# Side-chain substitutions in a minibinder against FliT

The target, the flagellar protein FliT from Oryzomicrobium: MSITATGSSDPYEAFLSCSEEMFAAAVKQEWDTLTTLMEQRSQWESEIRRLRALDGPRQPLSPRQQEIFRRVLDLDREVQERVGPWLTHAGKLLKSWGALPS

The starting design, a 68-residue minibinder: SSFVIQLIILIILELLKIIAEPGASKREKKRIIHSGLEILEELREQGEGEELVEEATEIVKAVEEKIN

Modelled complex:
Amino acid sequence: MSITATGSSDPYEAFLSCSEEMFAAAVKQEWDTLTTLMEQRSQWESEIRRLRALDGPRQPLSPRQQEIFRRVLDLDREVQERVGPWLTHAGKLLKSWGALPS
Amino acid sequence: SSFVIQLIILIILELLKIIAEPGASKREKKRIIHSGLEILEELREQGEGEELVEEATEIVKAVEEKIN
Repeated sequence: MSITATGSSDPYEAFLSCSEEMFAAAVKQEWDTLTTLMEQRSQWESEIRRLRALDGPRQPLSPRQQEIFRRVLDLDREVQERVGPWLTHAGKLLKSWGALPS
Repeated sequence: SSFVIQLIILIILELLKIIAEPGASKREKKRIIHSGLEILEELREQGEGEELVEEATEIVKAVEEKIN
């Protein structure tokens, strides 16, 4: 498939967009979707690391790139805060396995 | 980190699915449990996300006890 299907060629913007989708999935409790998005985001993270490794003396992040990482850190915090209660609830279901009727 | 969380979610989701699946063999359930414990031990050695890793480990061990 040609590369025009995604809507953004900038790996920093794709990283942010994917992170926003991850938060939306966590809000909707679509955990399988969340893990798919995490894998997709790791591909963009790898691309960012590759591009930054090509620089000679390390260039500072642009103001937009700084904003992206700050926003992603906030989104990740929000996702993590939702994973904890879900893990506890899922654990209770798994520990009660076999006690349910049927 | 996102990777630690991703693996924890995948392990727990796989357990939830196998419990809900009629006819899943005891051998398949054991394979999933033991694979999950191995991954969780590696994550514990990394030291990141310790609370979630410990909680997930406790859950998987409790399920293992039910199978055995």

The site on FliT was largely helical, combining a stretch from W31 to R41 with another from Q80 onward. It offered hydrophobic side chains, including W31, M38, V83, W86, L87, L94 and W97, alongside charged ones such as D32, E39, R41 and K95. The binder met it with a row of isoleucines and leucines on helix 1, supported by helix 3.

All structures and binding effects described here were computed, and remain predictions untested by measurement. Each mutant was made from, and compared with, the working design, meaning the best one up to that point. Substitutions always refer to the binder.

## Q6V/L13K/E55R

With Q6V/L13K/E55R, the modelled interface deteriorated sharply. Binder K13 formed a salt bridge with target D32 but lost the leucine's packing against target W31. Binder V6 gave up a hydrogen bond to the target's T35 backbone, while R55 hydrogen-bonded to target G84 and T88 but left L87. The new polar bonds may have been poor compensation for lost hydrophobic packing.

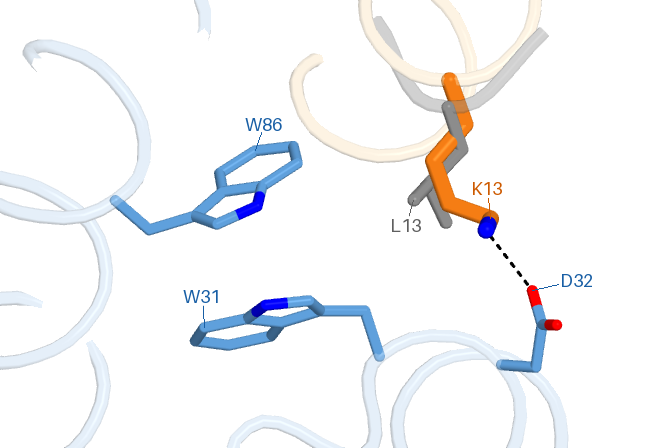
L13K beside W31, D32 and W86, with the old side chain in gray, the new one in orange and target residues in blue. Only one of the repeated predictions is pictured each time, with dashes for its possible hydrogen bonds; only those that persist from model to model count as bonds in the text.

## S2G/I8R

S2G/I8R caused a large deterioration, and no reliable binding pose emerged. Binder S2 had hydrogen-bonded to target R41, and I8 had rested against target L87. Glycine lacks the hydroxyl and arginine brings charge to a nonpolar contact, so either could have been responsible.

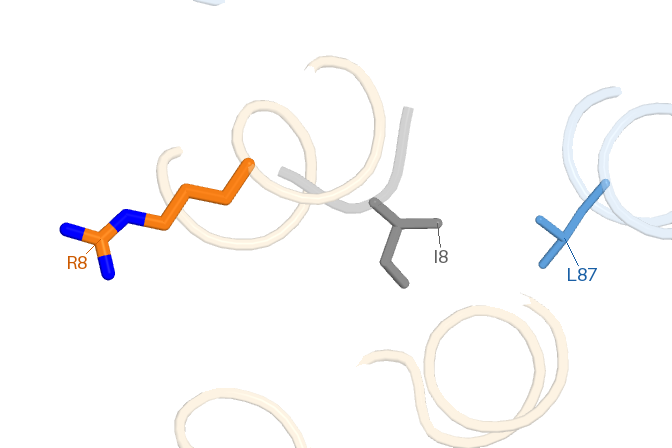
I8R near target L87, with the mutant superimposed on the earlier pose.

## K29L

The modelled interface improved with K29L. The lysine, on binder helix 2, had made no lasting contact with FliT, whereas the leucine packed against target W97. An aliphatic side chain suits the broad face of an indole ring, and this added contact probably explained the gain. The mutant became the working design.

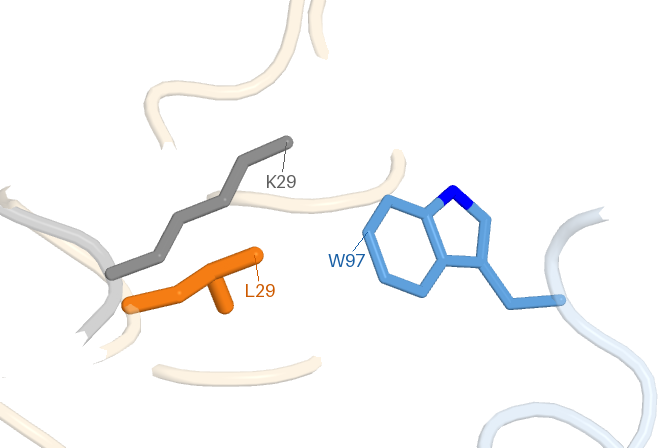
K29L beside target W97.

## L10K/E55Q

L10K/E55Q also improved the modelled interface. On helix 1, binder K10 preserved the contact with target T35 and added a salt bridge to target E39. On helix 3, Q55 retained the contacts with target L87 and T88 and gained a hydrogen bond to the G84 backbone, something an amide can donate and a carboxylate cannot. Binder L52 also came against target V83 and L87. Both substitutions were carried forward, their separate contributions unknown.

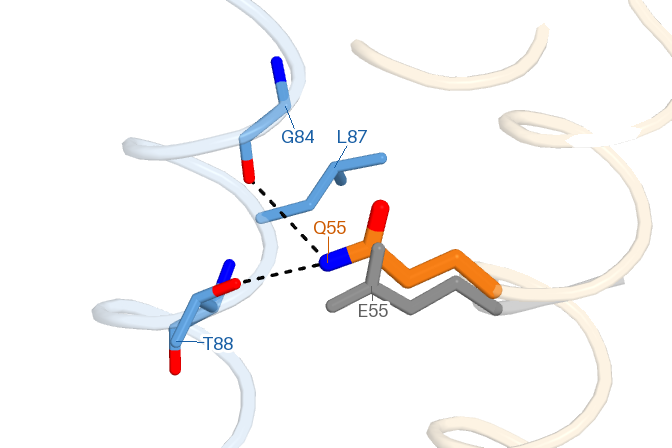
E55Q with target G84, L87 and T88.

## I5D/I19K/E58D

A severe deterioration followed I5D/I19K/E58D, leaving the binder's placement uncertain. Binder I5 had packed against target M38 and Q80, and I19 against target L94 and W97, so charges at these positions probably disrupted both ends of helix 1. Shortening binder E58 may also have compromised its salt bridge with target K95.

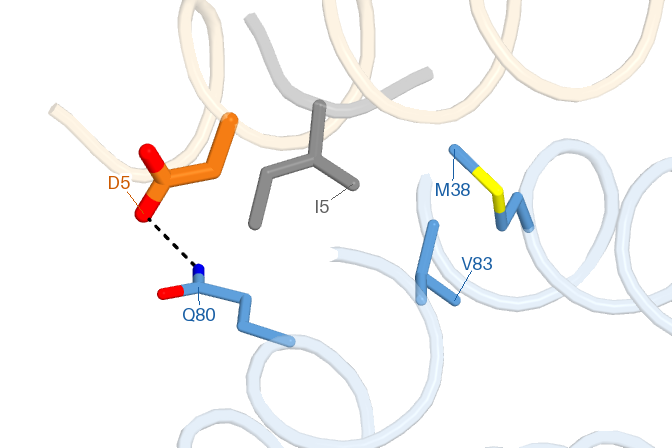
I5D with target M38, Q80 and V83.

## I5Y/Q6H/K10Y

The modelled interface deteriorated under I5Y/Q6H/K10Y. Binder Y5 touched target Q80 but no longer M38, and H6 lacked the hydrogen bond to the target's T35 backbone. Binder Y10 found no stable partner, forfeiting the salt bridge to target E39. A new contact between binder F3 and target M38 apparently could not offset these losses.

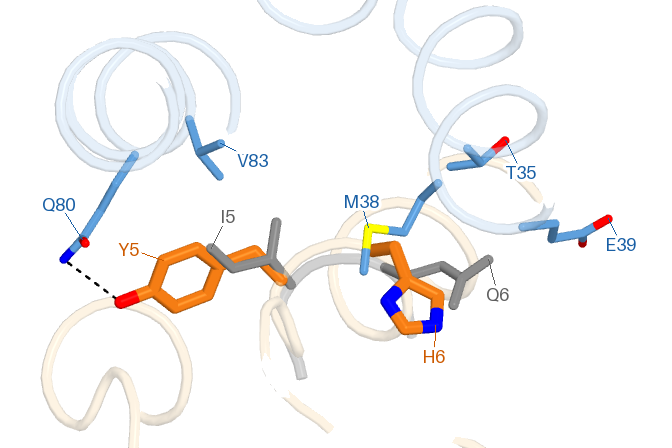
I5Y and Q6H near target T35, M38, E39, Q80 and V83.

## I12Q/L15M

I12Q/L15M made the modelled interface deteriorate so far that no pose could be trusted. Binder I12 had lain against target W86 and L87, and L15 against target L94. A polar amide in the middle of the hydrophobic row was the likelier cause, although the methionine was not tested alone.

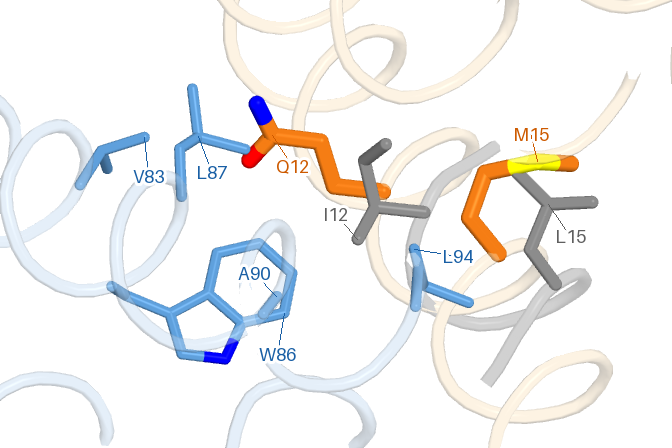
I12Q and L15M, overlaid on the earlier pose, with target V83, W86, L87, A90 and L94.

## L16M/I19A/L52S

For L16M/I19A/L52S, the deterioration was large. Binder M16 exchanged target L93 for A90 while keeping L94. Binder A19 still touched target W97 and made a backbone hydrogen bond to it, but no longer reached L94. On helix 3, S52 lost target V83 and only grazed L87, and the salt bridge from binder E58 to target K95 disappeared. The two smaller side chains probably left hydrophobic surface poorly covered.

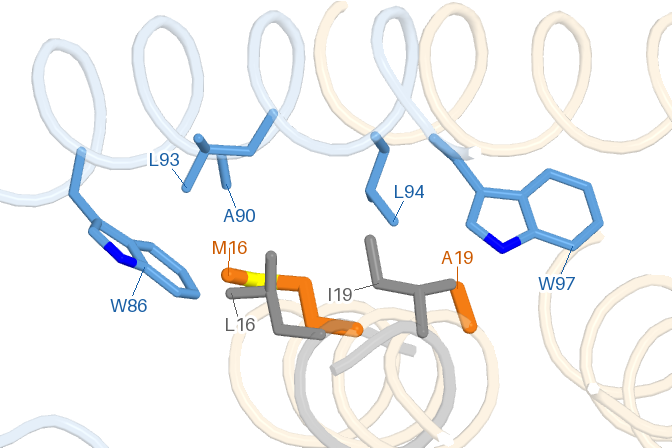
L16M and I19A among target W86, A90, L93, L94 and W97.

## Q6L/A62G/K66V

Q6L/A62G/K66V produced an improvement in the modelled interface. Binder L6 traded a hydrogen bond for packing against target T35, while retaining M38. On helix 3, G62 scarcely touched target K95, and V66 replaced the lysine's hydrogen bonds to the target backbone with packing against K95, G98 and A99.

Binder A24 and K26 also settled against target W97, and L16 against A90, though binder E58 lost its salt bridge and L52 left target L87. Better nonpolar fit may have outweighed the lost polar bonds. All three substitutions entered the working design, with none individually credited.

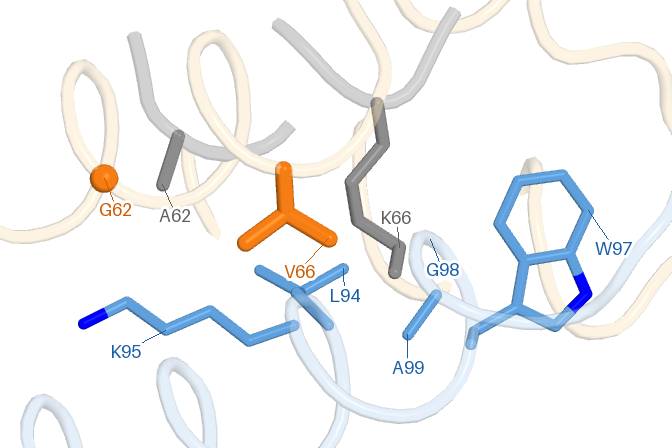
K66V and A62G near target L94, K95, W97, G98 and A99.

## K10Y/L15W/I19Y

The modelled interface deteriorated drastically with K10Y/L15W/I19Y, and the prediction gave no dependable pose. Binder position 10 could no longer form a salt bridge with target E39. Large rings at 15 and 19 may also have crowded the surface of target L93, L94 and W97, which aliphatic side chains had covered.

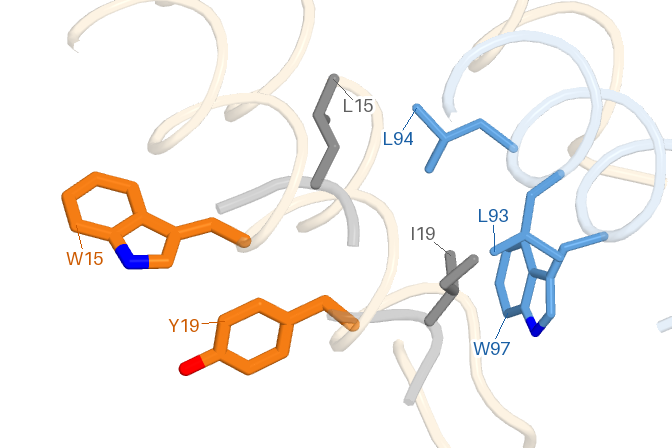
I19Y and L15W, placed on the earlier pose, with target L93, L94 and W97.

## I19W

On its own, I19W led to a deterioration. The tryptophan kept the isoleucine's contacts with target L93, L94 and W97 and even hydrogen-bonded to the L93 backbone. However, although binder I18 now touched target W97, binder A24 and K26 lost it, and K26 lost its hydrogen bond to the target's G98 backbone. The larger ring seemed to gain locally at its neighbors' expense.

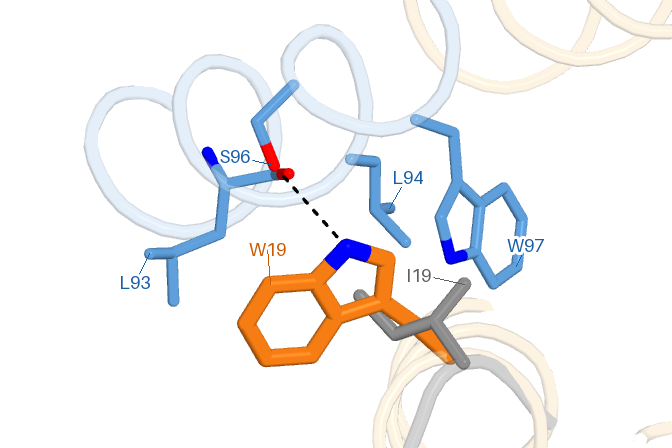
I19W beside target L93, L94, S96 and W97.

## I59Q

I59Q left the modelled interface essentially unchanged. The glutamine, on binder helix 3, kept the contact with target L87, added G91 and hydrogen-bonded to K95. The cost of removing water from an amide may have cancelled these gains. The working design retained isoleucine.

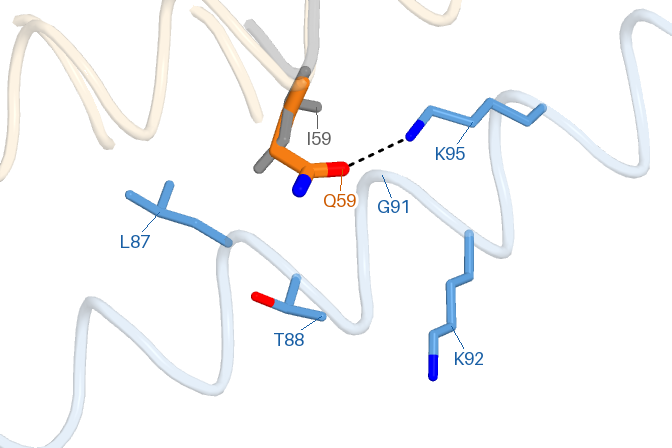
I59Q with target L87, T88, G91, K92 and K95.

## I12M/I19Q

With I12M/I19Q, the modelled interface deteriorated. Binder M12 still packed against target W86 and L87 and also reached A90, but Q19 lost target L93. Binder A24 slipped off target W97, and K26 off G98. The resemblance to I19W suggested that position 19 helped seat these neighbors, though the methionine could have contributed.

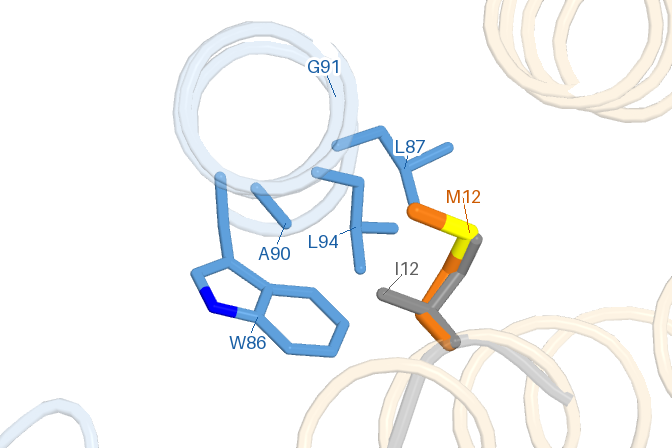
I12M among target W86, L87, A90, G91 and L94.

## I5L

I5L made no appreciable difference to the modelled interface. The leucine kept target M38 and exchanged Q80 for V83, while binder I9 lost target W31 and binder L52 lost V83. Similar size and hydrophobicity probably made the two isomers interchangeable here, and the working design stayed as it was.

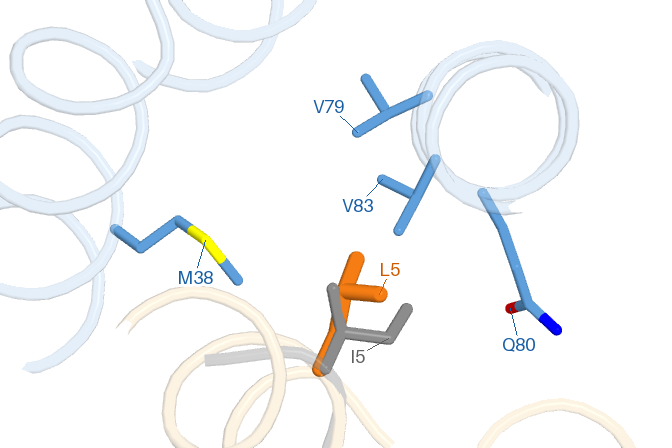
I5L near target M38, V79, Q80 and V83.

## L13M/L52M

L13M/L52M brought a deterioration despite its conservative chemistry. Binder M13 held target W31 and W86 but lost D32, and M52 held target V83 but lost Q80. Farther away, binder A24 and K26 left target W97. The flexible methionines may have seated the binder slightly differently, but the local contacts did not explain those distant losses.

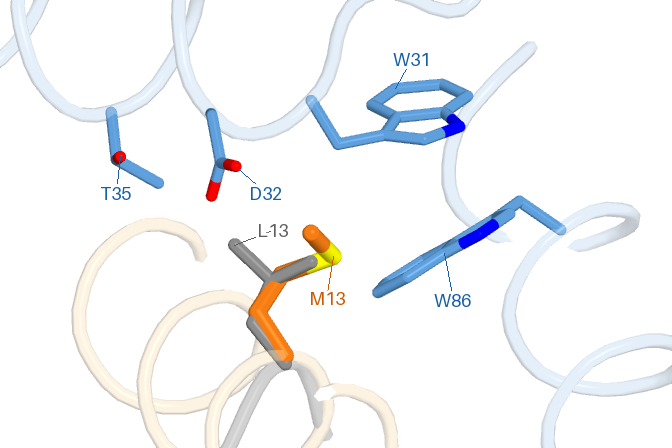
L13M with target W31, D32, T35 and W86.

## L13A/A56H/I59E

The modelled interface deteriorated greatly under L13A/A56H/I59E, with no well-defined pose remaining. Alanine removed most of the side chain that had met target W31, D32 and W86. On binder helix 3, histidine added bulk and glutamate added charge beside target L87. Any of these could have done harm, and the tolerance of glutamine at 59 need not have extended to an acid.

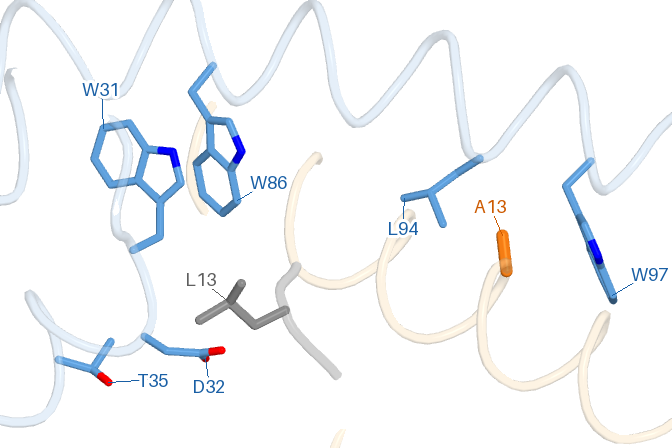
L13A, superimposed on the earlier pose, with target W31, D32, T35, W86, L94 and W97.

## I12K/L15M/K26L

I12K/L15M/K26L resulted in a steep deterioration and an unresolved binding mode. Lysine at 12 put a charge where the binder had met target W86 and L87, and methionine again replaced the leucine facing target L94. Binder K26 had packed against target W97 and G98 and hydrogen-bonded to the backbone of G98 and L100, bonds a leucine side chain cannot make. Burying charge at 12 was a plausible cause, but was not isolated.

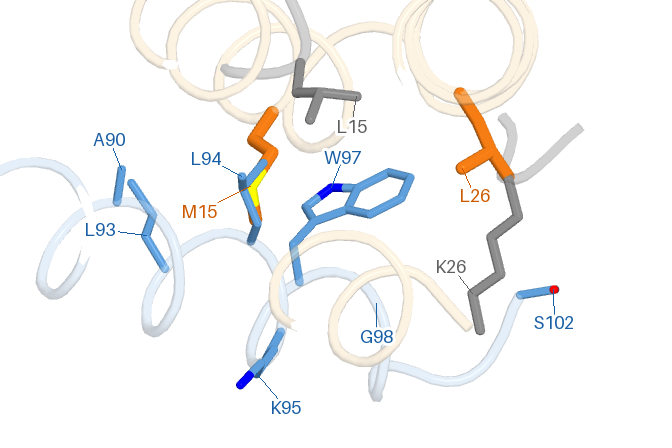
K26L and L15M, overlaid on the earlier pose, near target L93, L94, K95, W97, G98 and S102.

## I59L

The modelled interface was about the same after I59L. The leucine packed against target L87 and G91, while binder I9 lost target V83. As with glutamine, the extra contact at this position brought no net benefit, and the substitution was not adopted.

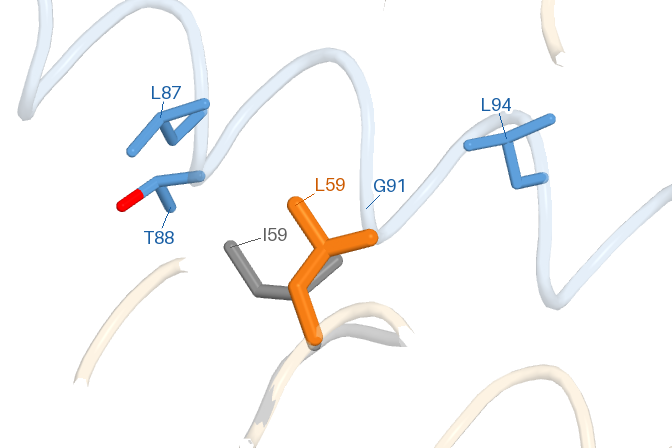
I59L with target L87, T88, G91 and L94.

## The final design

The best design overall carried Q6L/L10K/K29L/E55Q/A62G/K66V. Its modelled interface was confidently placed and greatly improved over the start.

Its sequence: SSFVILLIIKIILELLKIIAEPGASKRELKRIIHSGLEILEELREQGEGEELVEQATEIVKGVEEVIN

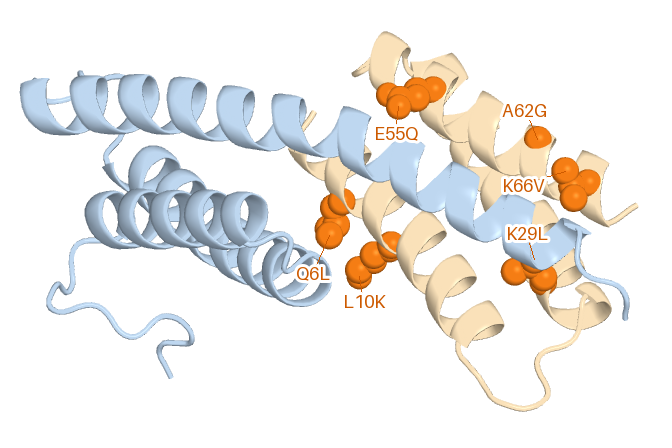
The final complex, with the target in pale blue, the binder in pale orange and side chains that differ from the start as orange spheres.

## What the predictions favored

The predictions favored a row of medium-sized aliphatic side chains on binder helix 1. Positions 5 and 6 covered target M38, positions 8, 9, 12 and 13 covered the surface formed by target W31, V83, W86 and L87, and positions 15, 16 and 19 gathered around target L94. Leucine served as well as isoleucine at 5, but every mutant altering I12, L13, L15 or I19 fared worse, usually with other substitutions present.

Around that row, the models favored leucine at binder 29 against target W97, the clearest individual gain, with A24 and K26 seated nearby. The favored combinations also included lysine at 10 opposite target E39, glutamine at 55 bonding to target G84 and T88, and valine at 66 against target K95, G98 and A99. Binder L52 remained against target V83, while position 59 accepted isoleucine, leucine or glutamine.

The predictions argued against placing charge within the hydrophobic row, shrinking its side chains to alanine, or forcing a large ring into position 19. New hydrogen bonds and salt bridges appeared most useful where they left the surrounding packing intact.